Engineer: A proline lies between another proline and a phenylalanine in a loop of our target, a PemK/MazF family toxin from a Chloroflexota bacterium.

Target: MDFADSGGHVIRGPHPALVIQTDRLGRSSTVIVAPMTSAARAAGYAPPFLVSVAAGESGLPRDGWVKCDQPTTLPTSLLGPRVGRLSPAALERLDAALRFVFELD

Starting antibody Fv: VH: EVQLVESGGGLVQPGGSLRLSCAASGFSIKYYIMHWVRQAPGQGLEWVAYIWPILDSISYADSVKGRFTISADTSKNTAYLQMNSLRAEDTAVYYCARTGPGSRPGSSRRVFAYWGQGTLVTVSS VL: DIQMTQSPSSLSASVGDRVTITCRASQSISSYLAWYQQKPGKAPKLLIYSASSLQSGVPSRFSGSRSGTDFTLTISSLQPEDFATYYCQQYNNLLLITTFGQGTKVEIK

Analyst: All structures and binding effects here are inferred by computation, not observed. Numbering runs sequentially along each chain. The starting antibody has no reliable pose on the target.

Engineer: Should I expect heavy-chain W52K/G106R, in CDR-H2 and CDR-H3, to boost binding?

Analyst: No, expect a decline. The added positive charges bring no settled pose, so contacts cannot explain it.

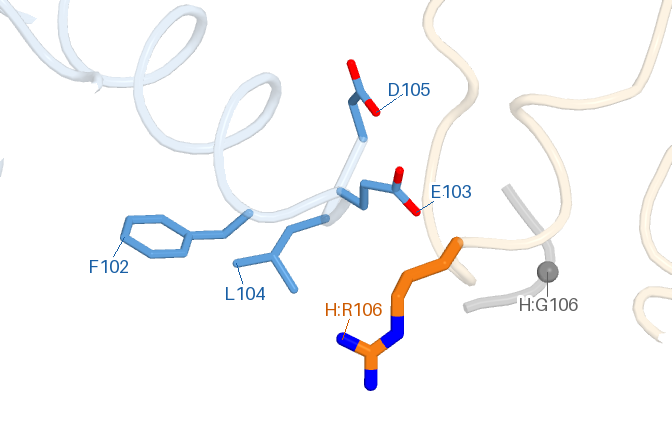
Heavy-chain G106R near target Glu103 and Asp105, with the old side chain gray, the new orange and target residues blue. These views use one predicted model apiece and draw its polar contacts as dashes; the discussion ignores those that don't recur across predictions.

Engineer: Predict the effect of heavy-chain Y31N/S103V, in CDR-H1 and CDR-H3, on complex formation.

Analyst: It is predicted to be disfavoured. Placement stays uncertain, leaving the cause open.

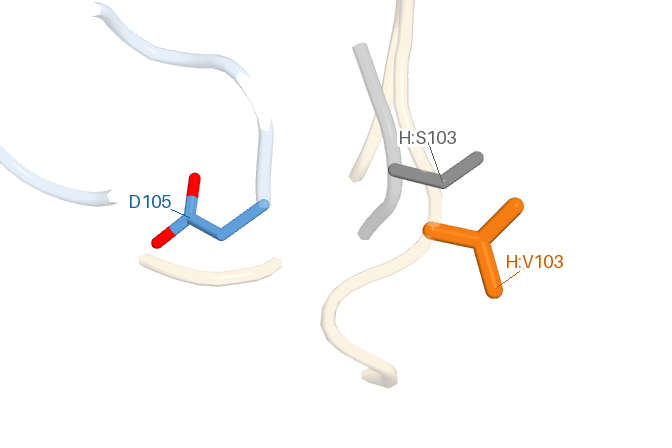
Heavy-chain S103V near target Asp105.

Engineer: Would heavy-chain S57L/R110P be preferred over the parent sequence?

Analyst: No, the parent is predicted to bind better. Neither docks convincingly, so the starting sequence stays.

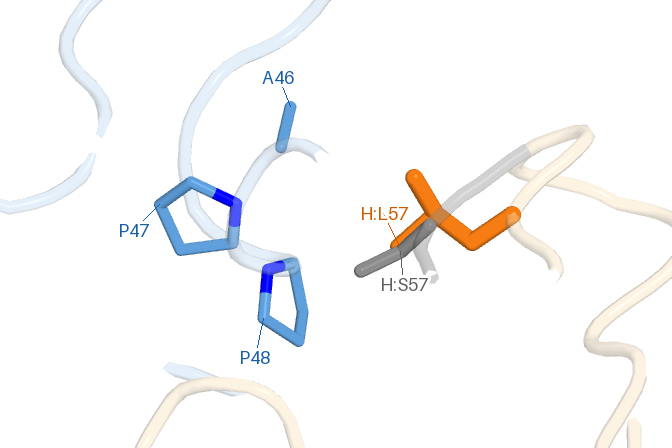
Heavy-chain S57L near target Ala46, Pro47 and Pro48.

Engineer: Would you expect heavy-chain W52F to help engage the target?

Analyst: Yes, it should help, and it becomes the parent sequence. A credible pose appears, with heavy-chain Phe52 against target Pro48. Aromatic rings pair well with proline, and the smaller ring probably fits where tryptophan cannot.

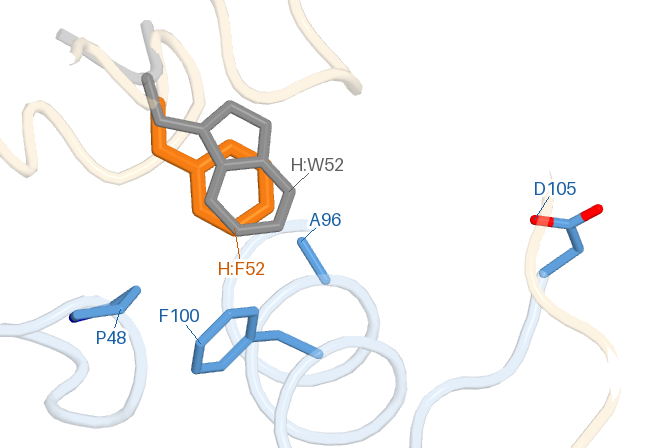
Heavy-chain W52F near target Pro48, Ala96 and Phe100.

Engineer: Heavy-chain Tyr50 grazes target Tyr45 through Pro48, and heavy-chain Ile54 rests on the target helix at Glu92, Arg93 and Ala96. Should Y50D/I54K boost binding?

Analyst: No, expect a steep decline. The pose dissolves, perhaps because both replacements put charges where uncharged groups met the target.

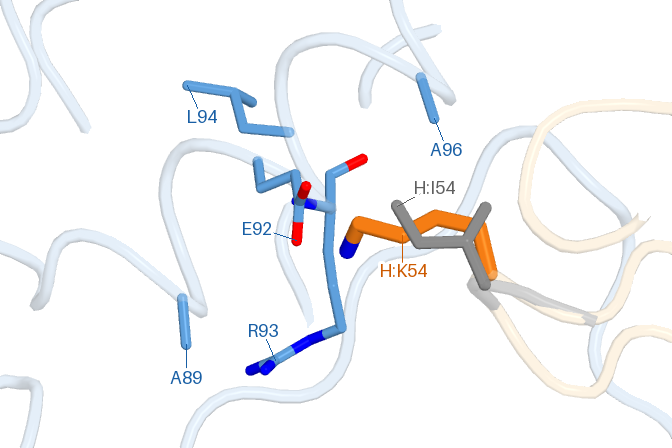
Heavy-chain I54K, overlaid on the earlier pose, near target Glu92, Arg93 and Ala96.

Engineer: Heavy-chain Leu55 touches target Pro48, Arg93 and Ala97. What does L55H do to complex formation?

Analyst: It is predicted to be strongly disfavoured. No dependable pose remains; a flat, polar ring probably fits poorly between loop and helix.

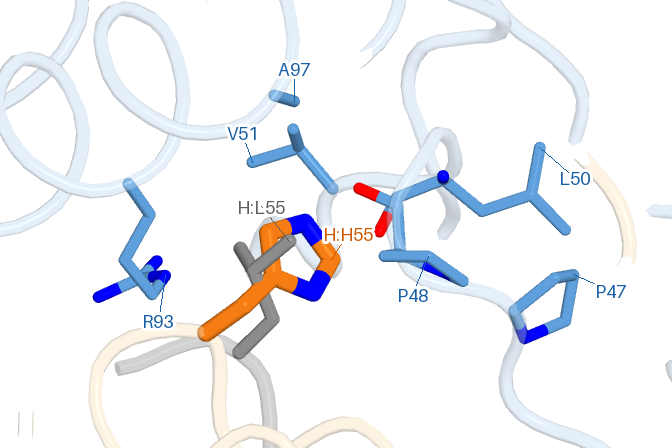
Heavy-chain L55H near target Pro48, Arg93 and Ala97.

Engineer: Heavy-chain Phe52 and Ser57 both meet target Pro48, and the serine hydrogen-bonds to the target's Ala46 backbone. Would F52V/S57G be preferred?

Analyst: No, the parent is predicted to bind far better. Docking becomes unreliable, plausibly because the proline loses cover and a hydroxyl disappears.

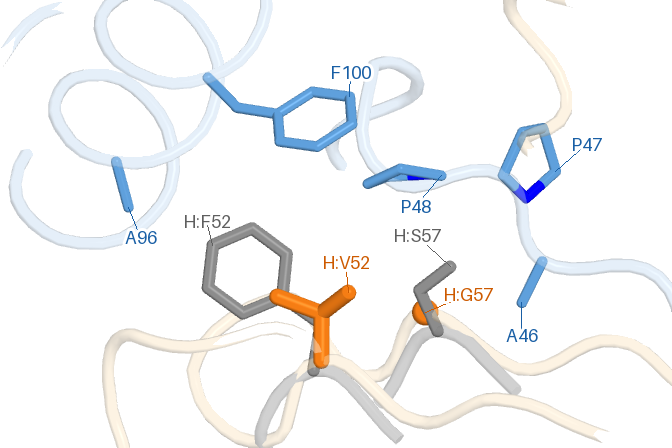
Heavy-chain F52V/S57G near target Ala46, Pro47 and Pro48.

Engineer: Would heavy-chain L55Y help, replacing the leucine against target Pro48, Arg93 and Ala97?

Analyst: No, it should badly hinder engagement. The pose is lost again, suggesting that this space suits a compact aliphatic group better than a ring.

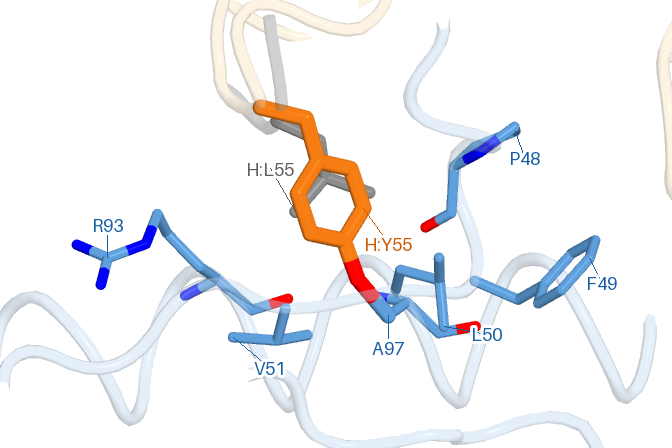
Heavy-chain L55Y near target Pro48, Arg93 and Ala97.

Engineer: Heavy-chain Ser57 contacts target Ala46 and Pro48, while its neighbour Ile58 only brushes target Tyr45 and Ala46. Should S57N/I58P boost binding?

Analyst: Yes, a boost is likely, and both carry forward. Asn57 lies against target Ala46 and hydrogen-bonds to the backbone of Pro47 and Leu50, while Pro58 forms a backbone hydrogen bond with Ala46. Heavy-chain Ile33 and Tyr50 settle onto target Pro48, and Tyr50 also bonds to Ala46, though heavy-chain Tyr31 and Leu55 lose some helix packing. The amide may bridge the target loop while proline stiffens CDR-H2, but their contributions cannot be separated.

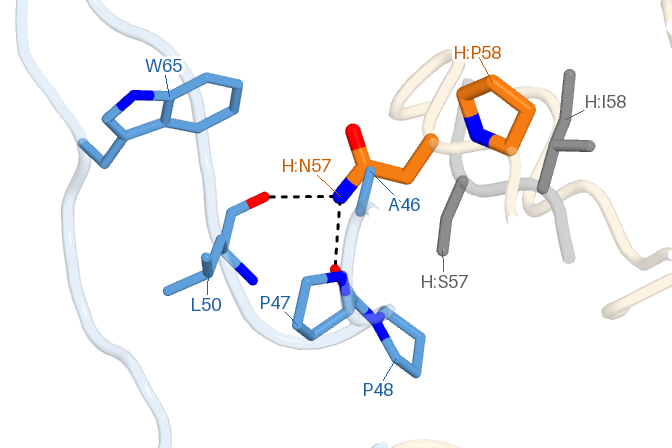
Heavy-chain S57N/I58P near target Ala46, Pro47 and Leu50.

Engineer: Heavy-chain Tyr32 has no lasting target contact, and light-chain Leu94 sits against target Phe49 and Phe100. Predict the outcome of heavy-chain Y32K/light-chain L94V.

Analyst: Complex formation is predicted to be favoured, making this the parent sequence. Lys32 makes no lasting contact either, and Val94 merely skims target Phe49. Heavy-chain Arg109 gains packing on target Phe100, while heavy-chain Arg104 and Ser107 lose theirs on Glu103. These shifts do not clearly explain the gain.

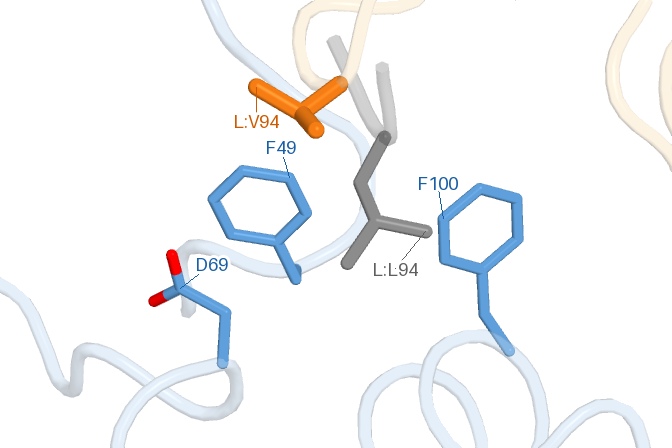
Light-chain L94V near target Phe49 and Phe100.

Engineer: Heavy-chain Phe52 now touches target Pro48 and Ala96; light-chain Tyr32 has no consistent partner. Would heavy-chain F52W/light-chain Y32R be preferred?

Analyst: No, the parent is predicted to bind much better. Placement turns uncertain, as it was with tryptophan originally. Crowding is plausible, although the arginine may contribute.

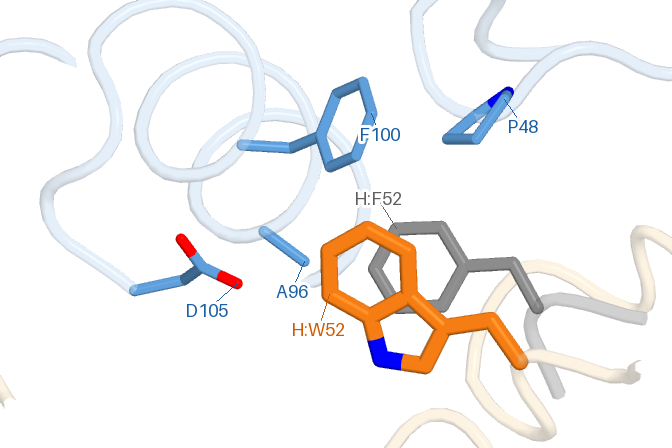
Heavy-chain F52W near target Pro48, Ala96 and Phe100.

Engineer: Heavy-chain Tyr31 touches and hydrogen-bonds to target Glu92, and light-chain Leu95 covers target Tyr45, Pro47 and Phe49. Would heavy-chain Y31F/light-chain L95I help?

Analyst: No, predicted engagement seems unaffected, so the parent stays. Phe31 keeps the packing without the hydrogen bond, Ile95 retains only target Tyr45, and light-chain Val94 presses closer to target Phe49. The lost contacts may be dispensable, or the effects may cancel.

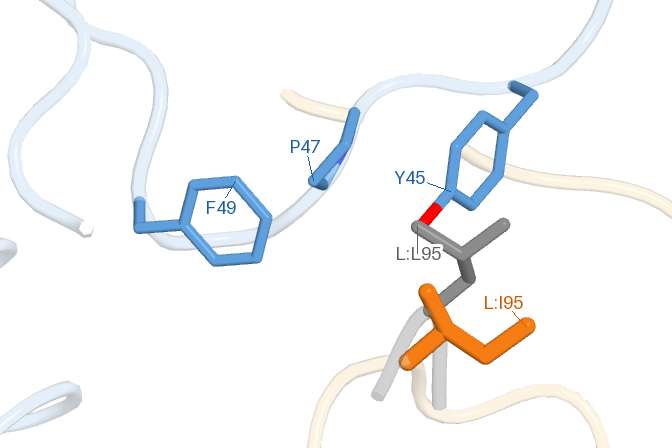
Light-chain L95I near target Tyr45, Pro47 and Phe49.

Engineer: Heavy-chain Leu55 touches target Pro48 and Arg93. Heavy-chain Arg109 packs against target Phe100, bonds to its backbone, and forms salt bridges with Glu103 and Asp105. Should L55E/R109L boost binding?

Analyst: No, expect a sharp decline. The candidate has no trustworthy pose. Putting charge into a nonpolar contact or removing a polar partner from the target's acidic tail could each be responsible.

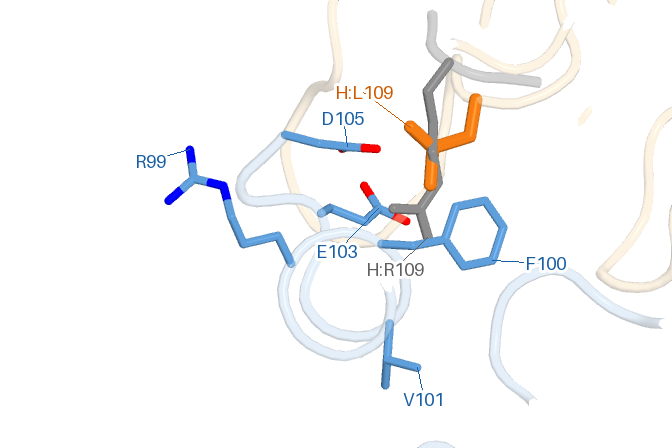
Heavy-chain R109L, overlaid on the earlier pose, near target Phe100, Glu103 and Asp105.

Engineer: Heavy-chain Ile54 lies along target Glu92, Arg93 and Ala96, and heavy-chain Gly102 makes a backbone hydrogen bond with target Asp105. Predict the outcome of I54H/G102N.

Analyst: Complex formation is predicted to be heavily disfavoured, with no stable placement. Histidine may sit poorly on the helix, or CDR-H3 may need glycine's flexibility.

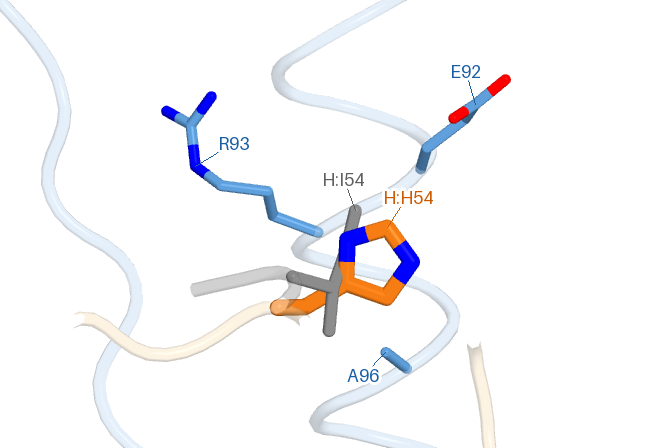
Heavy-chain I54H near target Glu92, Arg93 and Ala96.

Engineer: Heavy-chain Ser59 touches target Tyr45 and bonds to the Ala46 backbone, while heavy-chain Leu55 meets target Pro48 and Arg93. Would L55W/S59V be preferred?

Analyst: No, the parent is predicted to bind far better. The pose does not hold. Tryptophan is probably too bulky, and valine lacks serine's hydroxyl, so either could matter.

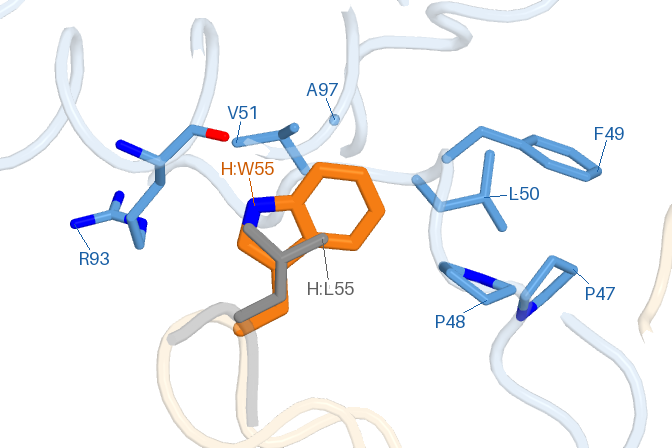
Heavy-chain L55W, overlaid on the earlier pose, near target Pro48 and Arg93.

Engineer: Heavy-chain Arg109 engages target Phe100, Glu103 and Asp105, and light-chain Leu95 spans target Tyr45, Pro47 and Phe49. Would heavy-chain R109H/light-chain L95M help?

Analyst: Yes, it should help, and both join the parent sequence. His109 gives up the salt bridges but packs against target Phe100, Glu103 and Asp105, hydrogen-bonding to the last. Met95 touches only target Tyr45, and heavy-chain Ser107 regains target Glu103. A compact polar ring may suit the tail, though neither replacement is isolated.

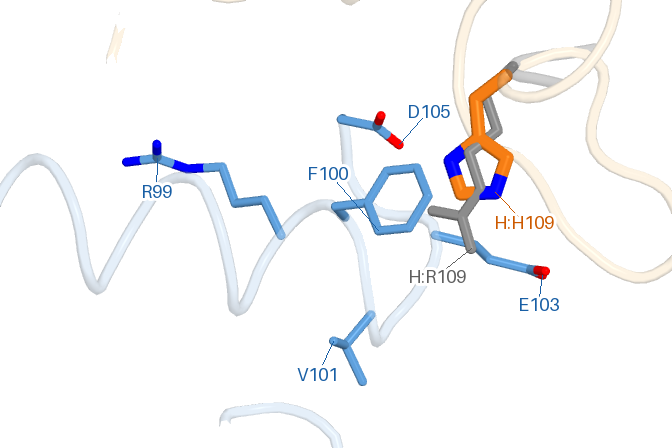
Heavy-chain R109H near target Phe100, Glu103 and Asp105.

Engineer: Light-chain Leu96 rests on target Pro48 and Phe100. Should L96W boost binding?

Analyst: No, expect a large decline. Trp96 keeps both contacts and adds target Pro47 and Phe49, but the heavy chain shifts. Its Phe52 trades target Ala96 for Phe100, its Leu55 trades Pro48 for Phe49, and its Asn57 loses packing on Ala46. The bulky ring probably pushes CDR-H2 out of position.

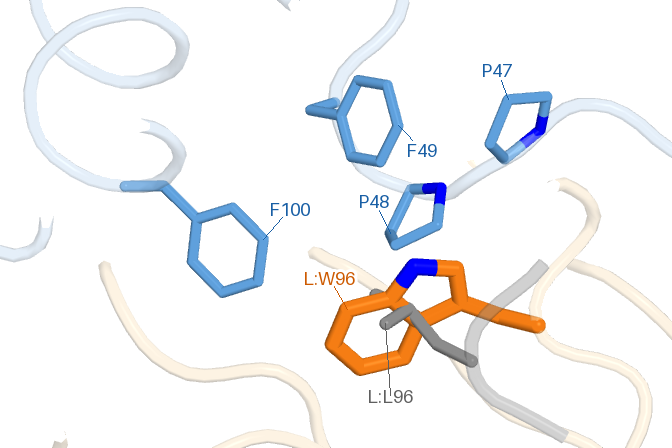
Light-chain L96W near target Pro47, Pro48, Phe49 and Phe100.

Engineer: Predict the outcome of heavy-chain L55E alone, replacing the leucine on target Pro48 and Arg93.

Analyst: Complex formation is predicted to be strongly disfavoured, and no reliable pose survives. Despite the nearby arginine, this spot apparently wants nonpolar packing more than an opposite charge.

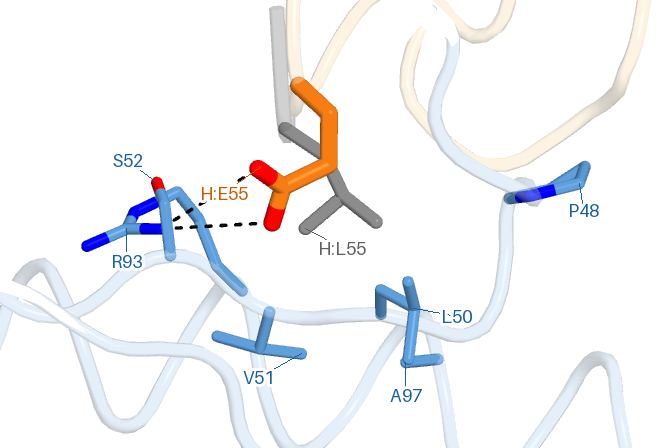
Heavy-chain L55E near target Pro48 and Arg93.

Engineer: Which candidate comes out best overall?

Analyst: The one carrying heavy-chain Y32K/W52F/S57N/I58P/R109H and light-chain L94V/L95M. It has a confidently modelled interface and is predicted to bind far better than the start.

Final sequence: VH: EVQLVESGGGLVQPGGSLRLSCAASGFSIKYKIMHWVRQAPGQGLEWVAYIFPILDNPSYADSVKGRFTISADTSKNTAYLQMNSLRAEDTAVYYCARTGPGSRPGSSHRVFAYWGQGTLVTVSS VL: DIQMTQSPSSLSASVGDRVTITCRASQSISSYLAWYQQKPGKAPKLLIYSASSLQSGVPSRFSGSRSGTDFTLTISSLQPEDFATYYCQQYNNVMLITTFGQGTKVEIK

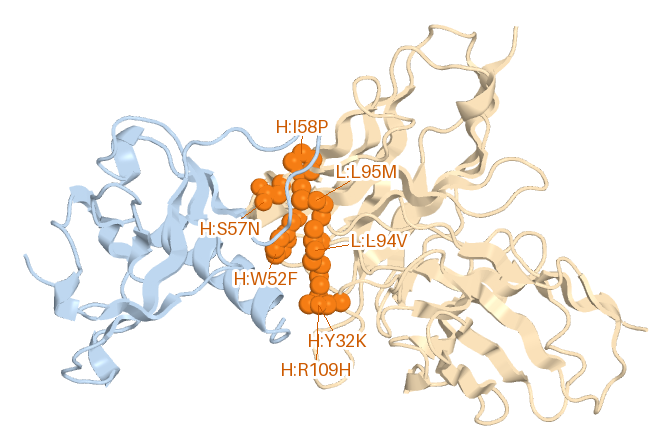
The whole final complex, target pale blue and binder pale orange, with side chains changed from the start as orange spheres.

Engineer: What does this target want from a binder?

Analyst: The predictions favour closely fitted nonpolar side chains around target Pro48, Ala96 and Phe100: heavy-chain Phe52 and Leu55 and light-chain Leu96, each supported by single replacements, alongside heavy-chain Ile33 and Ile54.

The target backbone from Gly44 to Leu50 takes hydrogen bonds from heavy-chain Tyr50, Asn57, Pro58, Ser59 and Tyr60. Its acidic groups take polar partners, with heavy-chain Lys30 and Tyr31 at Glu92, and heavy-chain His109 and the CDR-H3 backbone at Glu103 and Asp105, where salt bridges appear optional.

The predictions argue against rings or negative charge at heavy-chain 55, and against tryptophan at heavy-chain 52 or light-chain 96. Polar replacements at heavy-chain 54 also look risky, though they appear only in pairs. Extra bulk is disfavoured where it displaces the neighbouring contacts.